Mutating a minibinder against a bacterial DUF3597 protein

The target is a bacterial DUF3597 domain-containing protein, with the sequence: MGLFSKILHSLGFGAKAQSAETAPSTPSAPAAPAGSGTVDVVGKLEGLAAGQPEKLNWRTSIVDLLKLLDLDSSLQARKELASELGCPPEKMGDSAQMNMWLHKTVLQKLAENGGNVPPELLD

The starting minibinder has the sequence: SAYERMLRIVMESLAYYARRIEEHRRARANGEEIDEEEEELHIDSYIQNQLLYPHYARKIAAQQ

Here is the predicted structure of the unmutated complex.
């Protein structure tokens, strides 16, 4: 199972995570994400952060986001996630650019899967 | 505002990662073993926050 599916599961996207893997390449129907299945991504991540002894900046860092979810945050894992999500090859060779692309893309996909992601994080 | 909060986080992160990078530099100069993956992560994180700073600064300026 890919790392993105593990991210979805950790944030409480259970049944939707399985649907996302088998669903068409388009997002869930627009009416479906609008309320009844919305996952509170911010609330979940803030709760996990409050339980951590170190300060993890999930709002700005894909590595910290993965650490909060107790997932593999190594360079190899991030390269595999980037490849899974379709990271442009020119960003794969620069870890800082890859990480920035990954962070934004993961948050965008969480929003597409019905997560309540604040717009300032996607902008 | 939410952008002011984000800019504050970015500024704190810049200070933190700059300190960690200097710690790696001093350890290397002293011949101590360093974790190269951690060093690379801190450098990457510093660069990322350097790019985020003007982004959120522009957002705050646009609200005035």
């Amino acid at each position: 199972m890919g790392l993105f599916s593990k991210i979805l599961h950790s944030l409480g996207f259970g049944a939707k995570a399985q649907s996302a893997e088998t669903a068409p390449s388009t997002p869930s129907a627009p009416a479906a994400p609008a309320g009844s299945g919305t996952v509170d991504v911010v609330g979940k991540l803030e709760g996990l952060a409050a339980g951590q002894p170190e300060k993890l900046n999930w709002r700005t860092s894909i590595v910290d986001l993965l650490k909060l979810l107790d997932l593999d945050s190594s360079l190899q894992a991030r390269k595999e996630l980037a490849s899974e999500l379709g990271c442009p090859p020119e960003k794969m060779g620069d870890s800082a650019q890859m990480n920035m692309w990954l962070h934004k893309t993961v948050l965008q996909k969480l929003a597409e899967n019905g997560g309540n992601v604040p717009p300032e994080l996607l902008d | 505002s939410a952008y002011e909060r984000m800019l504050r986080i970015v500024m704190e992160s810049l200070a933190y990662y700059a300190r960690r990078i200097e710690e790696h530099r001093r350890a290397r100069a002293n011949g101590e073993e360093i974790d190269e993956e951690e060093e690379e992560l801190h450098i990457d994180s510093y660069i990322q926050n350097q790019l985020l700073y003007p982004h959120y600064a522009r957002k705050i300026a646009a609200q005035q």

All structures and binding effects here are model predictions, and experiments might show something different.

The first mutant combines Glu37Val, Gln48Phe and His55Phe in the binder's second helix. All told, it is predicted to bind much more weakly than the starting design, and no reliable pose emerges. Glu37 only grazes target Ser74, but Gln48 and His55 hydrogen-bond to the backbone of target Thr60 and Asp123, respectively. A phenylalanine side chain can make neither bond, which may explain the loss.

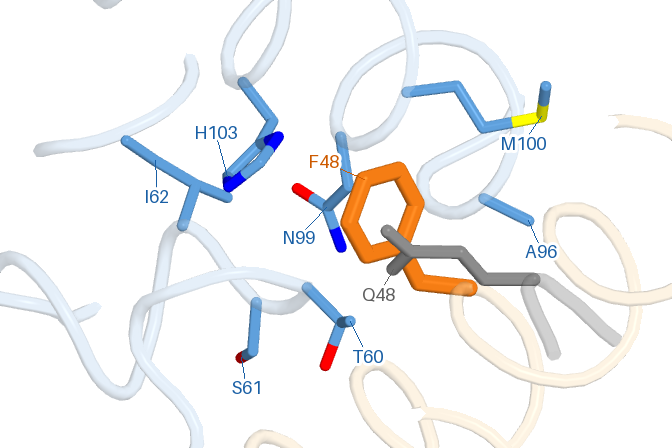
Gln48Phe near target Thr60, Met100 and His103, with the old side chain in gray, the new one in orange and target residues in blue. Dashes in these pictures mark polar contacts in a single prediction; the text counts only contacts that most of the models share.

The next mutant carries Glu37Ser, Leu51Phe and Tyr56Ile. Relative to the running best, still the starting design, it is a far poorer binder in the model and cannot be placed with confidence. Glu37 and Tyr56 have little contact with the target, whereas Leu51 rests against target Met100. A rigid ring may fit badly there, although the three mutations cannot be judged separately.

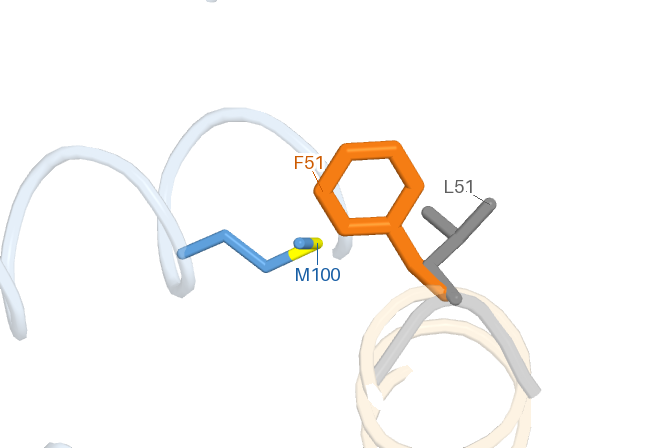
Leu51Phe beside target Met100, with the mutant overlaid on the earlier pose.

What Tyr3Trp, Arg5Tyr and Ser13Phe do together is sharply reduce predicted binding, leaving the pose uncertain. In the binder's first helix, Tyr3 lies against target Glu120 and hydrogen-bonds to target Asp123, while Ser13 hydrogen-bonds to target Asn57. Removing Arg5 should ease repulsion from target Arg59, but the added bulk and lost hydroxyl groups may outweigh that.

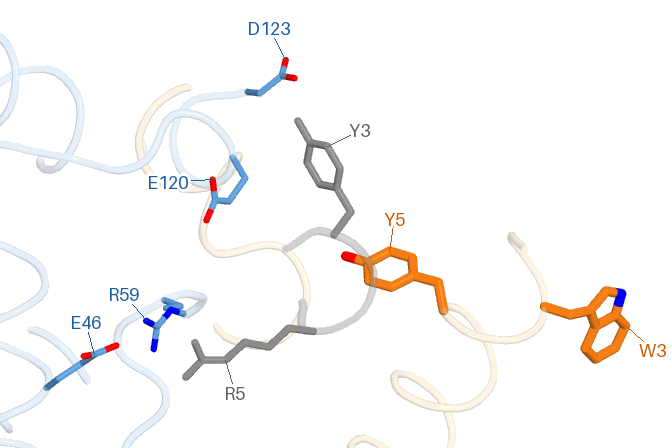
Tyr3Trp and Arg5Tyr near target Arg59, Glu120 and Asp123, overlaid on the earlier pose.

The Gln48Asp mutant is computed to bind less strongly than the running best, with no dependable pose. Gln48 reaches the backbone of target Thr60 and leans on target Met100. Aspartate is shorter, charged and unable to donate a hydrogen bond, so it probably cannot stand in for the amide.

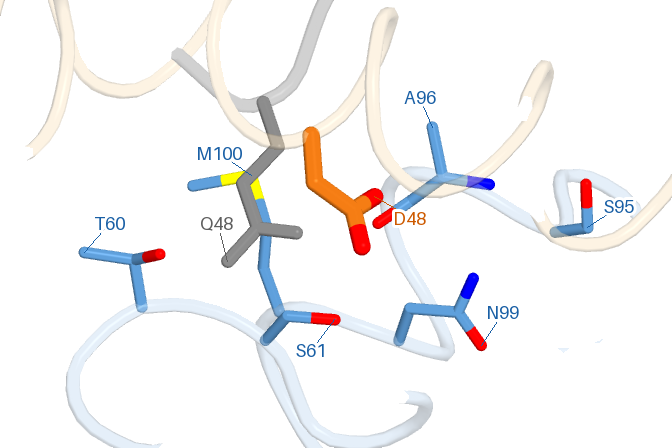
Gln48Asp among target Thr60, Ser61, Asn99 and Met100.

With Asp44Arg, Tyr56Ala and Lys59Tyr included, the binder is expected to underperform the running best badly, and its placement is unresolved. The original residues only brush the target: Asp44 at Ser95, Ala96 and Asn99, Tyr56 at Glu120, and Lys59 at Asp123. Such light contacts do not explain so large a loss.

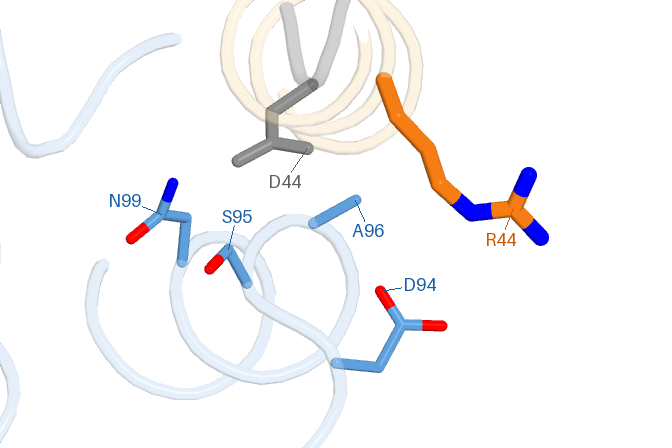
Asp44Arg near target Asp94, Ser95, Ala96 and Asn99, overlaid on the earlier pose.

With Met6Val, the binder is predicted to bind much more avidly, and this mutant becomes the running best. Met6, in the first helix, touches target Arg59, Glu120 and Leu121; the shorter valine keeps only the latter two. Binder Arg5 no longer sits close to the like charge of target Arg59. Binder Tyr17 gains packing with target Asn57 and Asp64, and Leu41 with target Lys67, while Gln48 loses target Met100. The benefit may therefore come from a resettling of the whole interface.

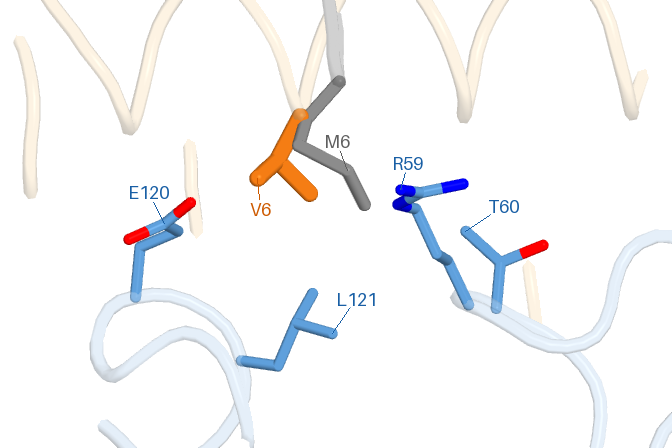
Met6Val beside target Arg59, Thr60, Glu120 and Leu121.

All told, adding Ala2Pro makes about no difference to modelled binding, and it is not kept. Proline touches target Glu120 as alanine does, and is usually tolerated at the start of a helix. Binder Tyr17 loses its packing with target Asn57, and Gln48 a hydrogen bond to target His103, at no evident cost.

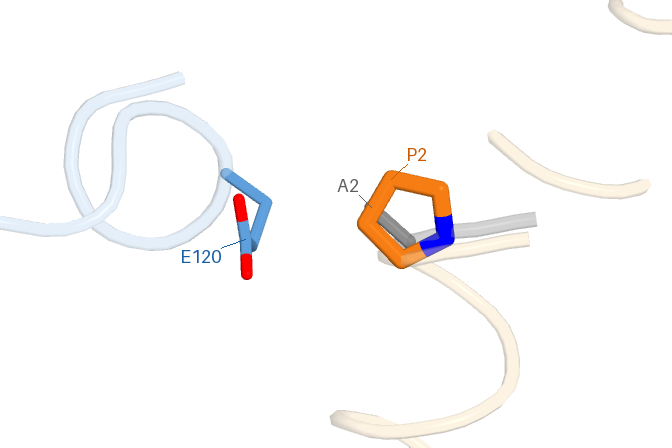
Ala2Pro next to target Glu120.

Relative to the running best, Tyr17Leu makes a better predicted binder, and it is carried forward with Val6. Tyr17, in the first helix, both packs against and hydrogen-bonds to target Asn57 and Asp64, whereas leucine makes no lasting contact. Meanwhile, binder Ile9 meets target Asn57, Glu38 forms a salt bridge with target Lys67, and Val6 loses target Glu120. The new contacts may more than repay the lost ones.

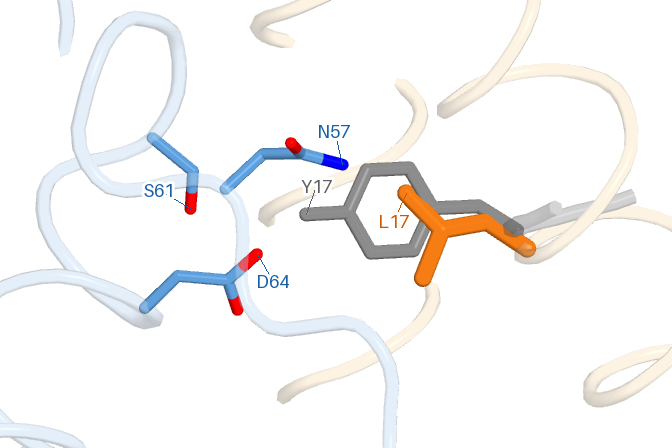
Tyr17Leu near target Asn57, Ser61 and Asp64.

What Val6Met, Leu17Tyr and His42Leu do together is boost predicted binding, giving a new running best. Met6 regains target Arg59 and Glu120, and Tyr17 regains target Asn57 and Asp64, while binder Ile9 and Ser13 let go of that asparagine. Two of these mutations are reversions, so the mutant differs from the starting design only by His42Leu. Neither histidine nor leucine at this second-helix position holds a steady target contact, so direct contacts do not explain its effect. Leucine favors helices and may stabilize the binder's own shape.

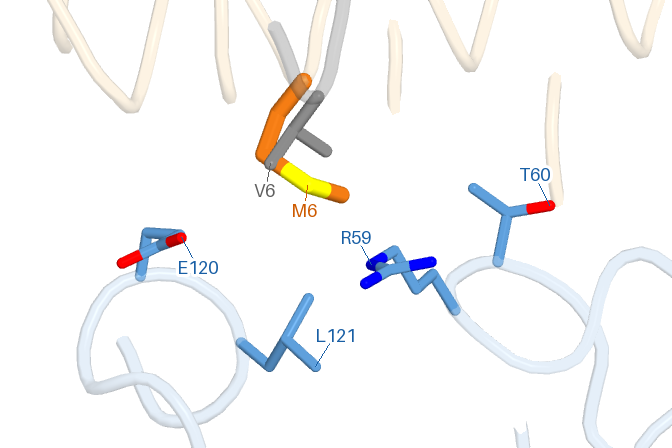
Val6Met beside target Arg59, Thr60, Glu120 and Leu121.

The mutant with Tyr3Lys, Glu38Asp and Lys59Arg is computed to bind less strongly than the running best. Binder Lys3 and Arg59 both form salt bridges with target Asp123, and Asp38, like Glu38, pairs with target Lys67 while lying near the like charge of target Glu54. However, the packing of Tyr3 against target Glu120 and Asp123 is gone, as is its hydrogen bond. Exposed salt bridges may be poor compensation for a ring, though any of the mutations could contribute.

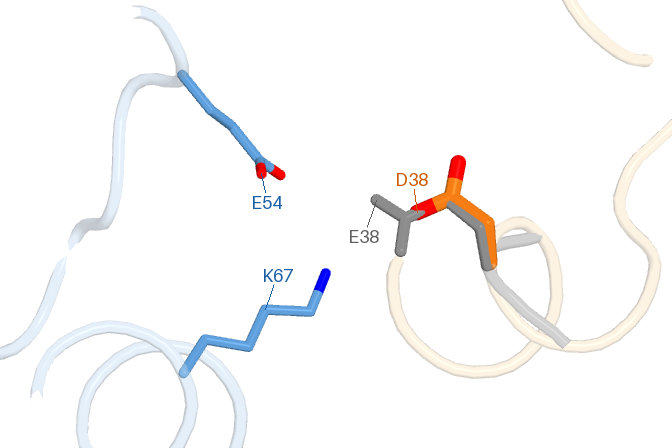
Glu38Asp with target Glu54 and Lys67.

With Asn49Ser included, the binder is expected to track the running best closely, and the mutation is not adopted. Asn49, in the second helix, hydrogen-bonds to target Thr60, which the shorter serine hardly reaches. New hydrogen bonds from binder Ser13 to that threonine and from Gln48 to the backbone of target Asn99 may make up the difference.

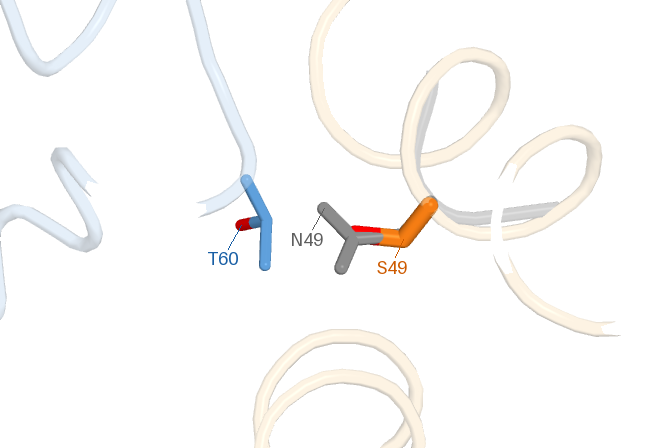
Asn49Ser next to target Thr60.

With Tyr3Met, Asn49Gly and Leu52Ile, the binder is predicted to bind far less avidly. Met3 keeps target Glu120 but loses target Asp123, and Gly49 gives up the hydrogen bond to target Thr60. Ile52 covers target Thr60 and Met100, as leucine does. Since serine is tolerated at position 49, that lost bond alone is an unlikely cause. Glycine may weaken the helix, and the missing ring or altered branching may add to the cost.

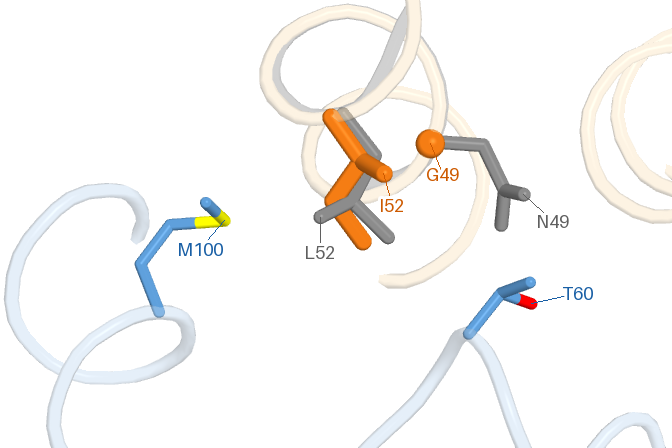
Leu52Ile and Asn49Gly near target Thr60 and Met100.

All told, the Tyr3Phe mutant binds about the same in the model, so the running best stands. Phenylalanine cannot hydrogen-bond to target Asp123, but it still lies against that residue and target Glu120. This suggests that the ring matters more than the hydroxyl group.

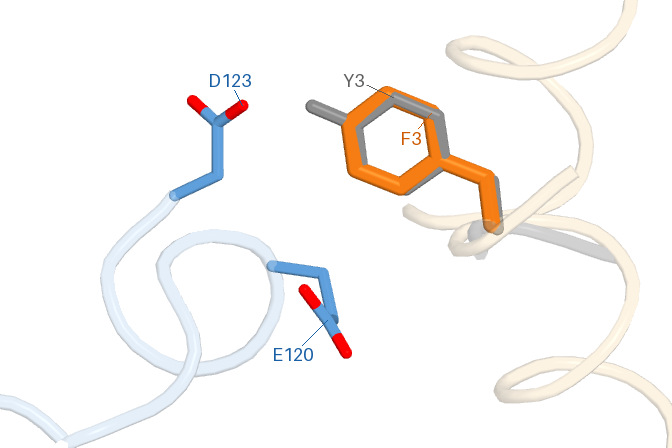
Tyr3Phe against target Glu120 and Asp123.

Relative to the running best, Glu12Arg, Leu41Phe and Leu51Lys make a far poorer predicted binder, with no trustworthy pose. Glu12 only skims target Lys55, but arginine would bring a like charge toward it. Leu41 fits against target Val63 and Lys67, where a ring may crowd. Leu51 covers target Ala96 and Met100, a nonpolar patch ill suited to a charge. Each is a plausible cause.

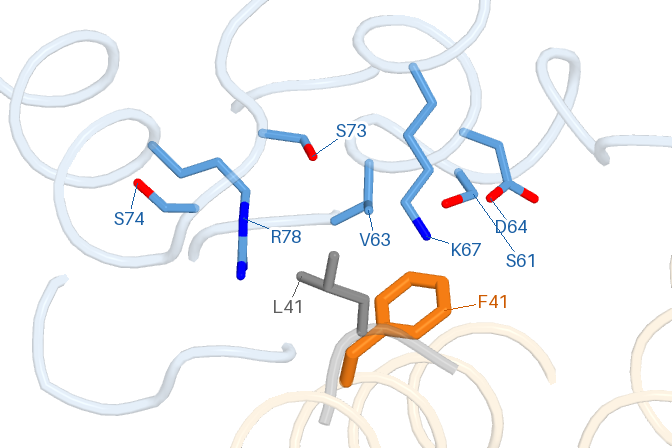
Leu41Phe near target Val63, Asp64, Lys67 and Arg78.

What Gln48Ser does is greatly reduce computed binding. In the running best, Gln48 hydrogen-bonds to the backbone of target Thr60 and Ile62 and nestles against target Thr60, Ser61 and Asn99. Serine makes neither bond and only glancing contact with target Thr60, Asn99 and Met100. It is polar, but apparently too short.

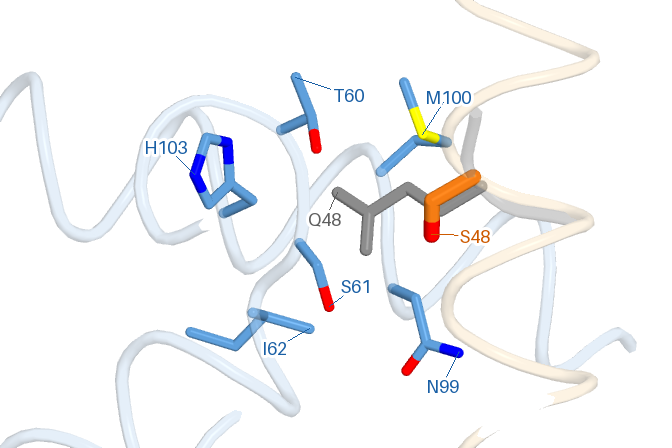
Gln48Ser among target Thr60, Ser61, Ile62 and Asn99.

The Gln48Phe mutant, with no accompanying mutation this time, is predicted to bind far less strongly than the running best. The ring contacts target Thr60, Ser61, Met100 and His103, but both backbone hydrogen bonds vanish, and binder Leu52 loses target Met100. New polar contacts elsewhere, including a salt bridge from binder Glu12 to target Lys55, do not rescue it. Taken with aspartate and serine, this suggests that the site needs both the reach and the hydrogen bonding of glutamine.

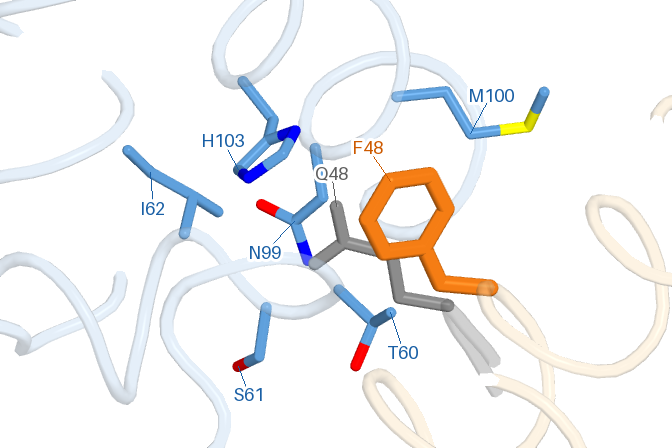
Gln48Phe among target Thr60, Ser61, Met100 and His103.

With His55Tyr included, the binder is expected to underperform the running best. His55, toward the end of the second helix, hydrogen-bonds to the backbone of target Asp123, the target's terminal residue. Tyrosine merely rests against it, probably because its hydroxyl group sits too far out to make the same bond.

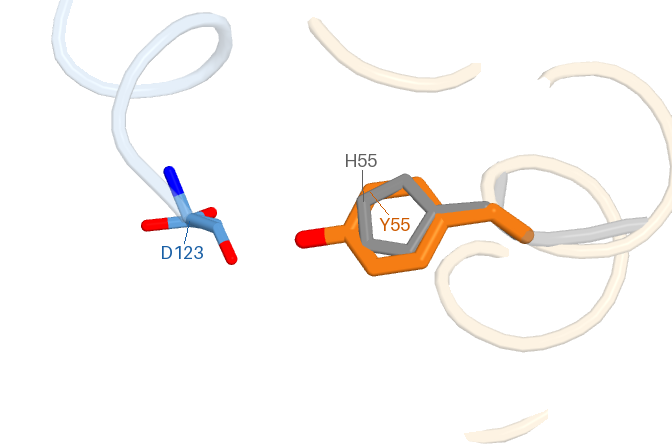
His55Tyr next to target Asp123.

The best design overall is thus the starting binder with His42Leu alone. It is predicted to bind far better than the start, through a confidently modelled interface, and its sequence is: SAYERMLRIVMESLAYYARRIEEHRRARANGEEIDEEEEELLIDSYIQNQLLYPHYARKIAAQQ

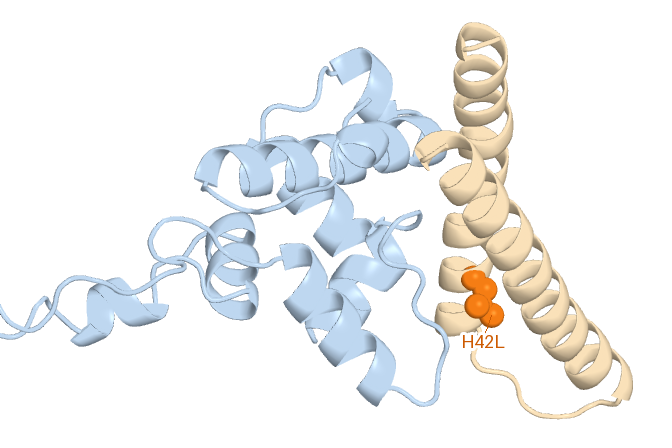
The final complex, with the target in pale blue, the binder in pale orange and the side chain that differs from the start as orange spheres.

For this target, the predictions favor a binder whose second helix combines backbone hydrogen bonds with aliphatic packing. The clearest requirement is glutamine at position 48, reaching the backbone of target Thr60 and Ile62, followed by histidine at 55, reaching that of target Asp123. Leu41 covers target Val63 and Lys67, while Leu51 and Leu52 flank target Met100, although these leucines are tested only in combinations. Binder Glu38 and Asp44 add salt bridges to target Lys67 and Arg78, and leucine is favored at 42 despite having no steady target contact.

In the first helix, the predictions favor tyrosine or phenylalanine at position 3, against target Glu120 and Asp123, and a nonpolar side chain at 6, against target Leu121. The best choices at 6 and 17 appear to depend on the surrounding sequence, while position 2 accepts proline and 49 accepts serine. The changes to avoid are short, acidic or aromatic replacements for Gln48 and tyrosine at 55. With less certainty, the predictions also disfavor rings at 41 or 51, a charge at 51, glycine at 49 and the loss of the ring at 3.